The target is a DUF1844 domain-containing protein from Kryptobacter tengchongensis: MKSMSLFEQLVFILYTQGWEQLGKIPNPITGKIEKKLEEAKFTIDLLDMLKEKTKGNLTEDEIRFLEYSISQLKINYFFEVENERKQKSETTPQNQS

The starting binder is an antibody Fv, with a heavy chain (HC) and a light chain (LC): VH: EVQLVQSGAEVKKPGESLKISCKGSGYFFLRFDMHWVRQAPGQRLEWMGSIMAIPGIPAYNQKFKDRFVFSLDTSVSTAYLQISSLKAEDTAVYYCARYSYYDFDYWGQGTTVTVSS VL: DIQMTQSPSSVSASVGDRVTITCSASQGDSNKFNWYQQKPGKAPKLLIYHASKLESGVPSRFSGSGSGTDFTLTISSLQPEDFATYYCQYSQYTYYTFGGGTKLEIK

Predicted complex (target, then binder):
């Protein structure tokens, strides 16, 4: 039975790390849920760099998983950043534009 | 080889509930999302929603936000669809389908559900 | 919400005929159109993904084309095993919609 390629396993590690950094799964060491949005952005940037550096050199399955991982993390990163912006705006008593 | 094996046919009365299982094998279960698609007799395929294995979050088609619950047991590579307060219009074949980013590449064999008084 | 219009709803054809099935989306934001074949009592089978790419093991008589909101499945020379119902499917993040289906019957 063929499992994931080493490239897919690398993507899976980064994908899972991204979700942890988005605060959607527990940190595997502390067991706590904590948002680390700047670290999540860096993880997404790593996946984008992998996509660029491996262009033309991936199997169809590898391309699908890499693009899926980038897409899911990016969309949810955007929503989390917007949620934090709205929360800060709602808890700040100063004038809003 | 990749397989999705669903639990057997169900015959139910209105107001009852049921839980359909979909066991994946031959692949790394946590890499893929599981989707649910239903097909009423003689009708089109209808996307119900999905559940991501990581981070374990379901998403529902608006039509199926009530009475339908997706869940996973990753220790046995199994997805579940639970339907509560069954109605006659829930009579359909229910499919699980693996999402591979662009498309649904593997499908369960379907679970026929009949709801009648 | 995105609506899919698939036509015709049924078609009668003979072995050897060329058959064309069309699918249109109400919004043109995605090129992620797929085509599935479903035989009675069976789960759907993926034929074409990303509008025009043949799934592995699918005969070359099947082809897909189109972009934006309008997509076409063509069977260039119909075979006995091709009599089935065909569905287009549109994928966008968090929304997955099937067309109404086209039943292809023996004339």
């Amino acid at each position: 039975m063929k499992s994931m390629s080493l490239f897919e396993q690398l993507v899976f590690i980064l994908y899972t790390q991204g979700w942890e950094q988005l605060g959607k799964i527990p940190n595997p060491i502390t067991g706590k849920i904590e948002k680390k949005l700047e670290e999540a952005k860096f993880t997404i940037d790593l996946l984008d760099m992998l996509k660029e550096k491996t262009k033309g050199n991936l199997t169809e399955d590898e391309i699908r998983f890499l693009e899926y991982s980038i897409s899911q993390l990016k969309i949810n990163y955007f929503f989390e950043v917007e949620n934090e912006r709205k929360q800060k705006s709602e808890t700040t008593p100063q004038n809003q534009s | 080889e990749v397989q999705l094996v669903q639990s057997g046919a169900e015959v139910k009365k209105p107001g009852e509930s049921l839980k359909i299982s979909c066991k994946g094998s031959g692949y790394f279960f946590l890499r893929f999302d599981m989707h649910w698609v239903r097909q009423a007799p003689g009708q089109r395929l209808e996307w119900m929603g999905s559940i991501m294995a990581i981070p374990g979050i379901p998403a529902y088609n608006q039509k199926f936000k009530d009475r339908f619950v997706f869940s996973l047991d990753t220790s046995v590579s199994t997805a579940y669809l639970q339907i509560s307060s069954l109605k006659a219009e829930d009579t359909a074949v229910y499919y699980c389908a693996r999402y591979s980013y662009y498309d649904f590449d593997y499908w369960g064999q379907g679970t026929t559900v009949t709801v009648s008084s | 919400d995105i609506q899919m219009t698939q036509s015709p709803s049924s078609v009668s054809a003979s072995v050897g005929d060329r058959v064309t099935i069309t699918c249109s989306a109400s919004q043109g934001d995605s090129n992620k159109f797929n085509w599935y074949q479903q035989k009675p009592g069976k789960a759907p089978k993926l034929l074409i993904y990303h509008a025009s790419k043949l799934e592995s093991g699918v005969p070359s008589r099947f082809s897909g084309s189109g972009s934006g909101t309008d997509f076409t499945l063509t069977i260039s020379s119909l075979q006995p095993e091709d009599f089935a119902t065909y569905y287009c499917q549109y994928s966008q993040y968090t929304y997955y919609t099937f067309g109404g289906g086209t039943k292809l019957e023996i004339k």

The site spans two helical stretches of the target. One presents Glu8 and the aromatic residues Phe12, Tyr15 and Trp19, flanked by Met4, Lys24 and Ile25 in loops. The other is more polar, with Glu60, Asp61, Arg64 and Glu67 alongside Phe65 and Tyr68.

Residues are numbered sequentially along each chain, not by an antibody scheme. All structures and binding outcomes here are computed, not measured. Each design is compared with the parent sequence, meaning the best one so far.

Is the design with HC D33T, I54L and D103E predicted to be a weaker or stronger partner for the target?

Result: Weaker, it appears. In CDR-H1, Thr33 keeps aspartate's hydrogen bond to target Tyr68 but not its packing. Leu54 in CDR-H2 adds target Thr16 and Ile25 to its contacts, and Glu103 in CDR-H3 retains the salt bridge to target Arg64. However, HC Ser100 and Tyr102 both let go of that arginine, which may outweigh the gains.

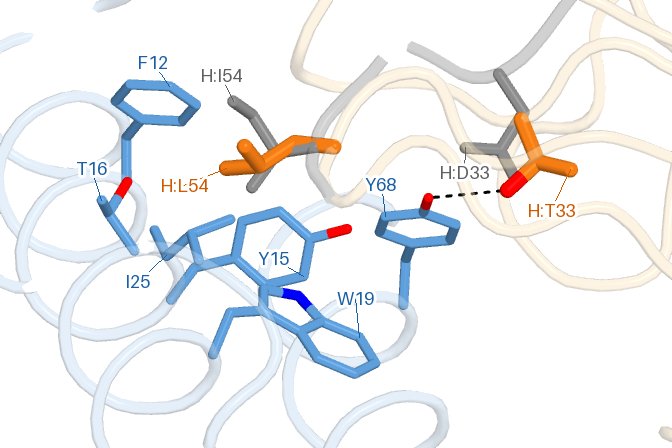
HC I54L and D33T, with old side chains in gray, new ones in orange, and target Phe12, Tyr15, Trp19 and Tyr68 in blue. Dashes in these pictures mark polar contacts in a single prediction; the text counts only contacts that most of the models share.

Should I expect HC R31G with Y101H to leave binding intact, or change it?

Result: Change it, much for the worse, with no reliable pose predicted. In the parent sequence, Arg31 of CDR-H1 forms a salt bridge with target Glu8, hydrogen-bonds to the Asp61 backbone and lies against Met4 and Phe65. Glycine has no side chain for any of this. Histidine also offers less surface than CDR-H3 Tyr101, which rests on target Arg64, Glu67 and Tyr68. Either substitution could be responsible.

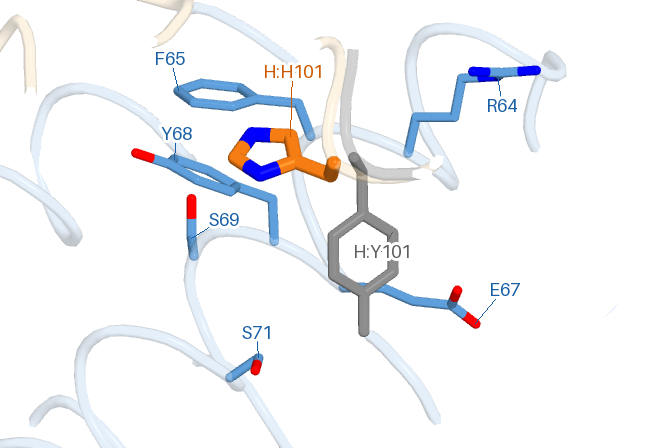
HC Y101H laid onto the parent's pose, near target Arg64, Glu67 and Tyr68.

Do HC L30V, R31W and I54L strengthen binding?

Result: No, predicted binding gets far weaker, and the Fv cannot be placed with confidence. Valine shortens the CDR-H1 side chain that meets target Phe12, while tryptophan removes the positive charge facing Glu8. Leu54 was compatible with a defined pose earlier, so suspicion falls more on the CDR-H1 pair.

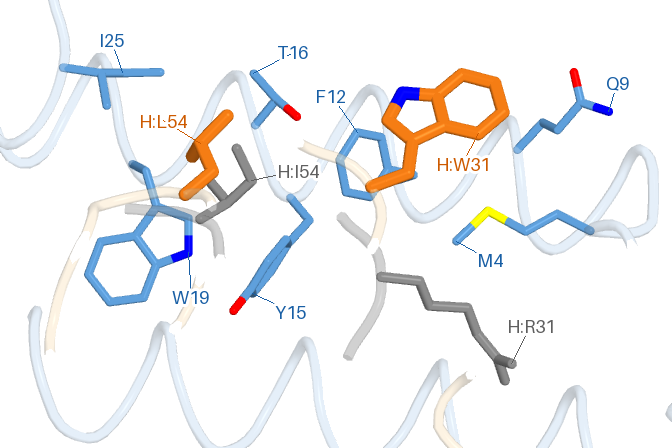
HC I54L and R31W beside target Met4, Phe12, Tyr15 and Trp19.

Do HC I54W and Y102D weaken binding?

Result: Yes, severely, according to a prediction that settles on no clear pose. HC Ile54 nestles among target Phe12, Tyr15 and Trp19, where tryptophan may be too bulky. HC Tyr102 packs against target Arg64 and hydrogen-bonds to Glu67. Aspartate would lose the ring and bring a negative charge toward that glutamate.

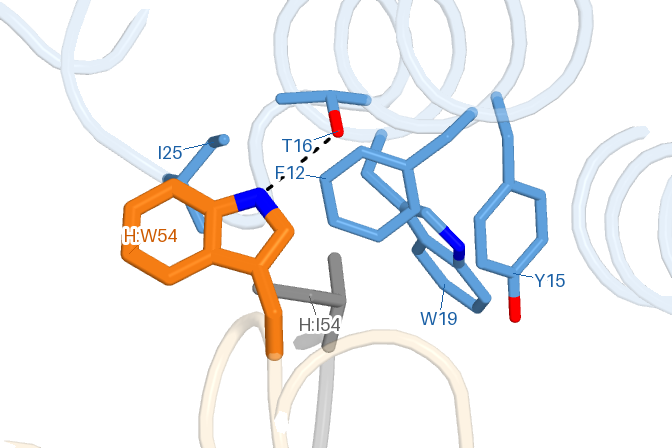
HC I54W among target Phe12, Tyr15 and Trp19.

Is the design with HC L30I, HC P55L and LC Y93W an improvement or a regression in predicted binding?

Result: A large regression. HC Ile30 still meets target Phe12, and Leu55 in CDR-H2 still meets Trp19 and Lys24. But neighbouring HC Ile54 loses Phe12 and its backbone hydrogen bond to Tyr15, perhaps because proline was shaping the loop. HC Tyr101 also comes off target Arg64. In CDR-L3, Trp93 finds no stable contact where tyrosine touched target Ile75.

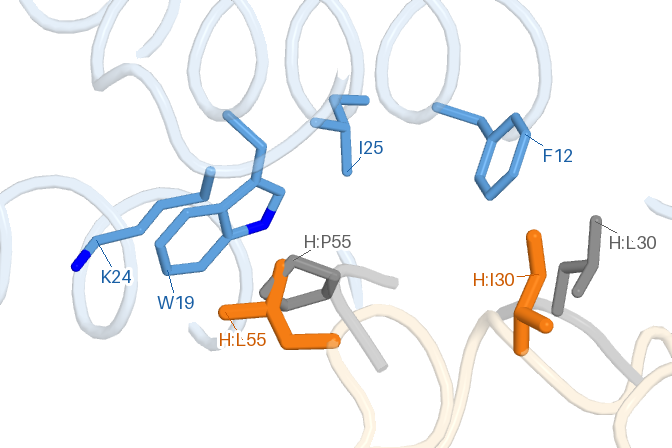
HC P55L and L30I with target Phe12, Trp19 and Lys24.

Do HC G26S and Y102H make a weaker or stronger partner?

Result: Much weaker, the model suggests. Position 26 in CDR-H1 only grazes target Met1 and Lys2, before and after. The clearer change is at HC 102, where histidine loses the hydrogen bond to target Glu67 and merely brushes Arg64. Tyrosine's longer reach probably matters, although losing a flexible glycine could also contribute.

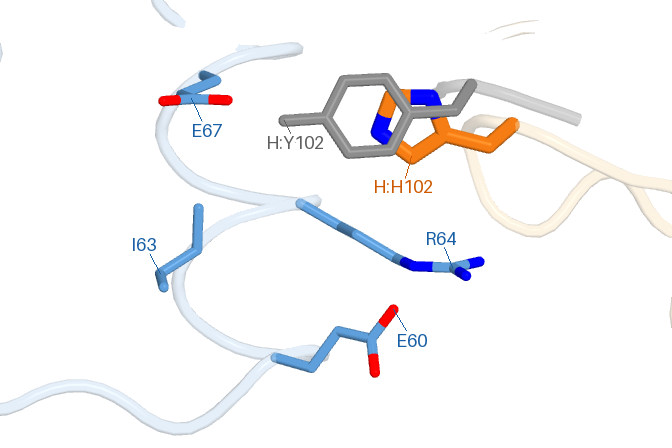
HC Y102H near target Arg64 and Glu67.

Should I expect binding to stay intact with HC F28L and M52A?

Result: No, it is predicted to deteriorate sharply, leaving the pose uncertain. Phe28 in CDR-H1 covers target Met4 and Phe12, while Met52 in CDR-H2 spans Trp19 and Gln72. Both substitutions shrink a hydrophobic side chain, plausibly leaving too little packing around the target's aromatic patch.

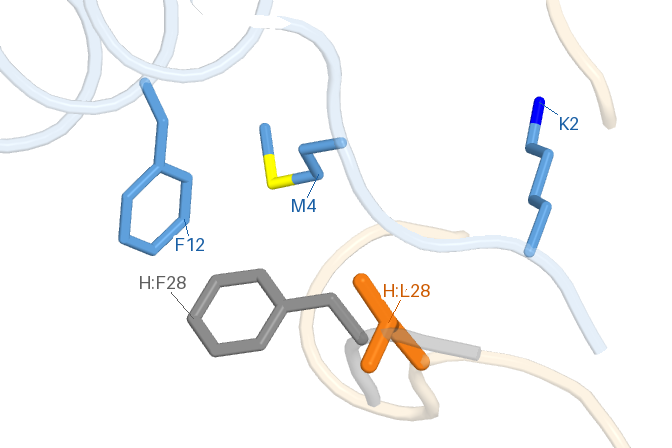
HC F28L beside target Lys2, Met4 and Phe12.

Do HC M52I and S100N strengthen binding?

Result: No, modelled binding gets weaker. Shorter and branched, Ile52 gives up methionine's packing and only skims target Tyr15, Tyr68 and Gln72. In CDR-H3, Asn100 hydrogen-bonds to target Arg64 and packs against it, but lacks the backbone hydrogen bond seen with serine. Either loss could explain the decline.

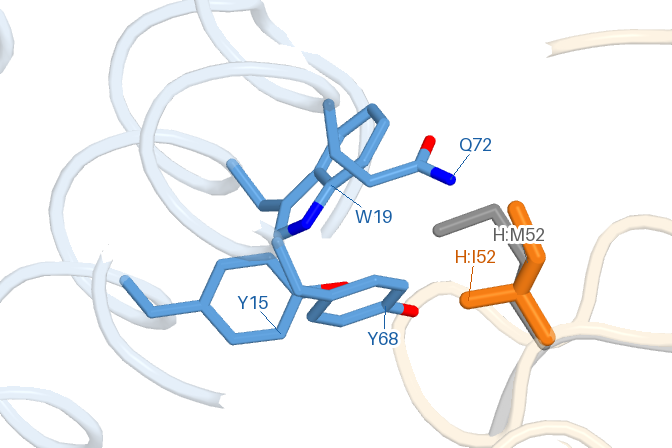
HC M52I with target Tyr15, Trp19, Tyr68 and Gln72.

Do HC P55M, S100R and Y102F weaken binding?

Result: Yes, they are predicted to. Arg100 sets a positive charge beside target Arg64, where serine offered hydrogen bonds. Phe102 lacks the hydroxyl that suited target Glu67 and makes no lasting contact. Met55 preserves the packing on target Trp19 and Lys24, but the bond from the HC Ile54 backbone to Tyr15 disappears again.

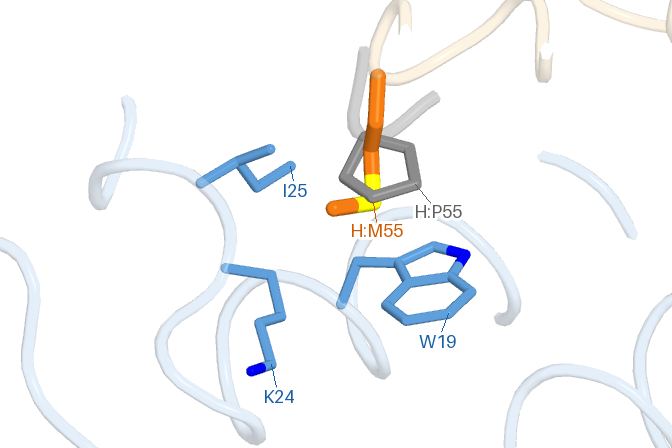
HC P55M near target Trp19, Lys24 and Ile25.

Are HC M52Y, P55Y and Y101E together an improvement or a regression?

Result: A steep predicted regression, with no trustworthy pose. The new CDR-H2 tyrosines may crowd target Trp19. Meanwhile, Glu101 replaces a broad packing surface with a negative charge near target Glu67. Without a dependable structure, these explanations remain guesses.

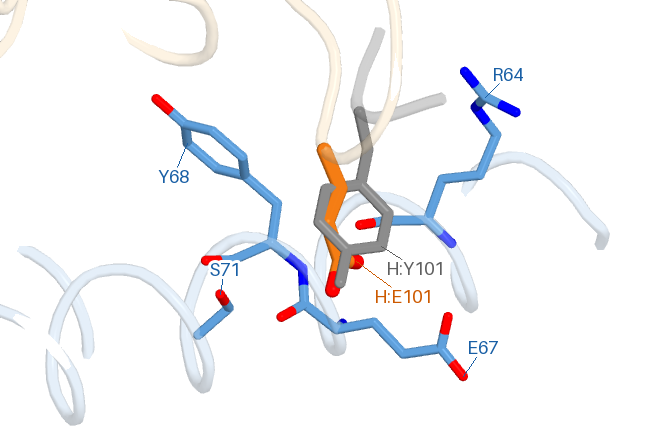
HC Y101E alongside target Arg64, Glu67, Tyr68 and Ser71.

Is the HC R31K and I54V design a weaker or stronger partner?

Result: Apparently neither, as predicted binding is about level. Lys31 keeps the salt bridge to target Glu8 and the packing on Met4 and Phe65, dropping the bond to the Asp61 backbone. Val54 retains isoleucine's contacts and adds target Thr16. The charge at one position and the branched hydrophobic shape at the other are conserved, which likely explains the tie. The parent sequence stays.

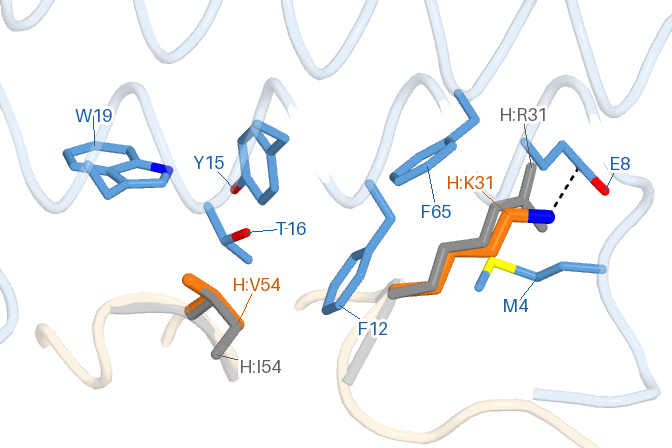
HC I54V and R31K with target Glu8, Phe12, Tyr15, Trp19 and Phe65.

Should I expect HC I54V with Y101W to leave binding intact, or change it?

Result: Change it, for the better, the prediction says. Trp101 keeps tyrosine's packing on target Arg64, Glu67 and Tyr68, extends to Ser71 and adds a hydrogen bond to Glu67. An indole suits this spot, offering both a wide face and an NH donor. Val54 holds isoleucine's contacts, and HC Phe28 gains packing on target Met1 and a backbone hydrogen bond to Ser3.

Tryptophan is the likelier source of the gain, though it is not tested alone. Both substitutions carry forward into the new parent sequence.

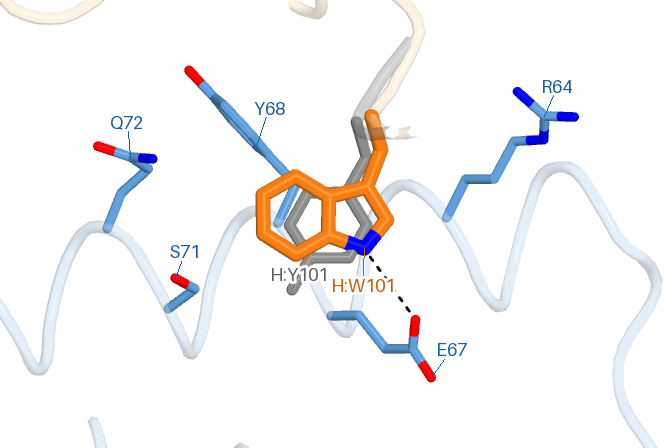
HC Y101W against target Arg64, Glu67, Tyr68 and Ser71.

Do HC Y27K, HC F28Y and LC Y49W strengthen binding?

Result: No, computed binding falls a long way and the pose becomes unreliable. HC Tyr27 in CDR-H1 makes only glancing contact with target Ser3, but could help support its loop. Tyr28 would add a polar hydroxyl where phenylalanine meets target Met1, Met4 and Phe12. In the LC framework, Trp49 removes the hydroxyl available to bond with target Glu60. Their effects cannot be separated.

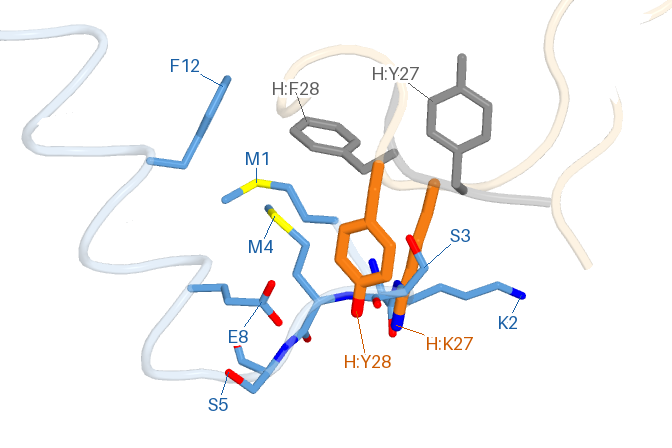
HC F28Y and Y27K laid onto the parent's pose, near target Met1, Ser3, Met4 and Phe12.

Do HC R31K and P55T weaken binding?

Result: Yes, greatly, in the model. Lys31 again keeps target Glu8 but loses the bond to Asp61. Thr55 stays on target Trp19 and trades Lys24 for Ile25, while HC Ile57 picks up Lys24. HC Val54 loses its backbone hydrogen bond to target Tyr15, and HC Trp101 loses its bond to Glu67. Lys31 was tolerated before, so the contacts do not readily explain a drop this large.

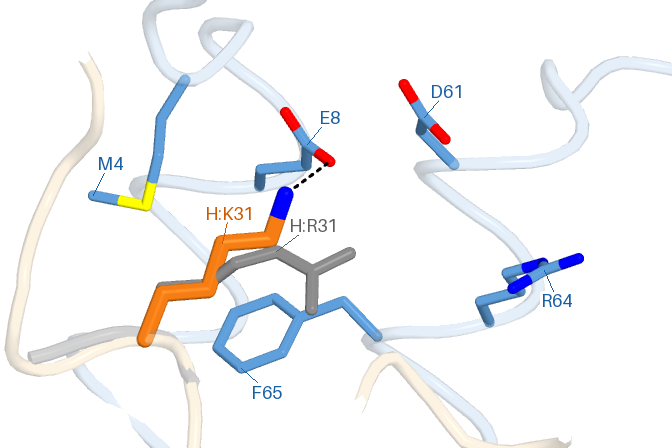
HC R31K with target Met4, Glu8, Asp61 and Phe65.

Is the design with HC M52I, HC P55T and LC Y93L an improvement or a regression?

Result: A predicted improvement. HC Ile52 packs on target Trp19, giving up methionine's contact with Gln72. Thr55 again shifts from target Lys24 to Ile25, and HC Ile57 takes over Lys24. HC Val54 loses the Tyr15 hydrogen bond but now reaches Ile25. LC Leu93 lightly touches target Ile75, where the parent's tyrosine had no consistent contact.

M52I and P55T each appeared in a poorer design, so their value seems to depend on context. Here CDR-H2 may settle better around Trp19 and Ile25, with Arg31 and Ser100 left in place. All three substitutions are kept.

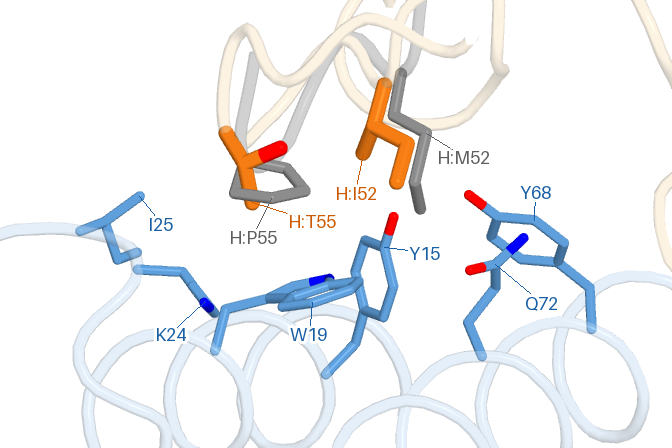
HC M52I and P55T with target Tyr15, Trp19, Lys24 and Ile25.

That design is the best overall. It carries HC M52I, I54V, P55T and Y101W plus LC Y93L, and has a confidently modelled interface and better predicted binding than the start: VH: EVQLVQSGAEVKKPGESLKISCKGSGYFFLRFDMHWVRQAPGQRLEWMGSIIAVTGIPAYNQKFKDRFVFSLDTSVSTAYLQISSLKAEDTAVYYCARYSWYDFDYWGQGTTVTVSS VL: DIQMTQSPSSVSASVGDRVTITCSASQGDSNKFNWYQQKPGKAPKLLIYHASKLESGVPSRFSGSGSGTDFTLTISSLQPEDFATYYCQYSQLTYYTFGGGTKLEIK

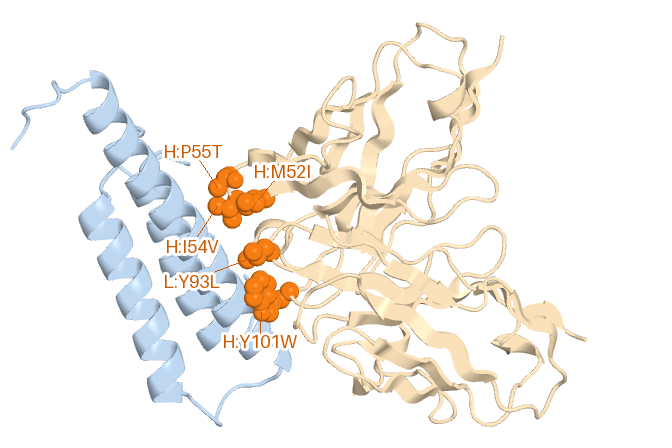
The final complex, with the target in pale blue, the binder in pale orange and side chains that differ from the start as orange spheres.

For this target, the predictions favor hydrophobic packing on the aromatic patch. HC Phe28 and Leu30 cover target Phe12, while compact, branched residues at HC 52, 54 and 55 fit together around Trp19. HC 31 calls for a long, positive side chain facing target Glu8, with arginine the safer choice.

On the polar helix, they favor a large aromatic hydrogen-bond donor at HC 101, ideally tryptophan, and tyrosine at HC 102, both reaching target Arg64 and Glu67. HC Ser100 and Asp103 complete the hold on Arg64, and HC Asp33 bonds to Tyr68.

The predictions argue against large aromatics at HC 52, 54 and 55, smaller residues at HC 28, an uncharged HC 31, a positive charge beside target Arg64, and acidic or smaller residues at HC 101 and 102. Because every design combines substitutions, these preferences are inferences, best checked one position at a time.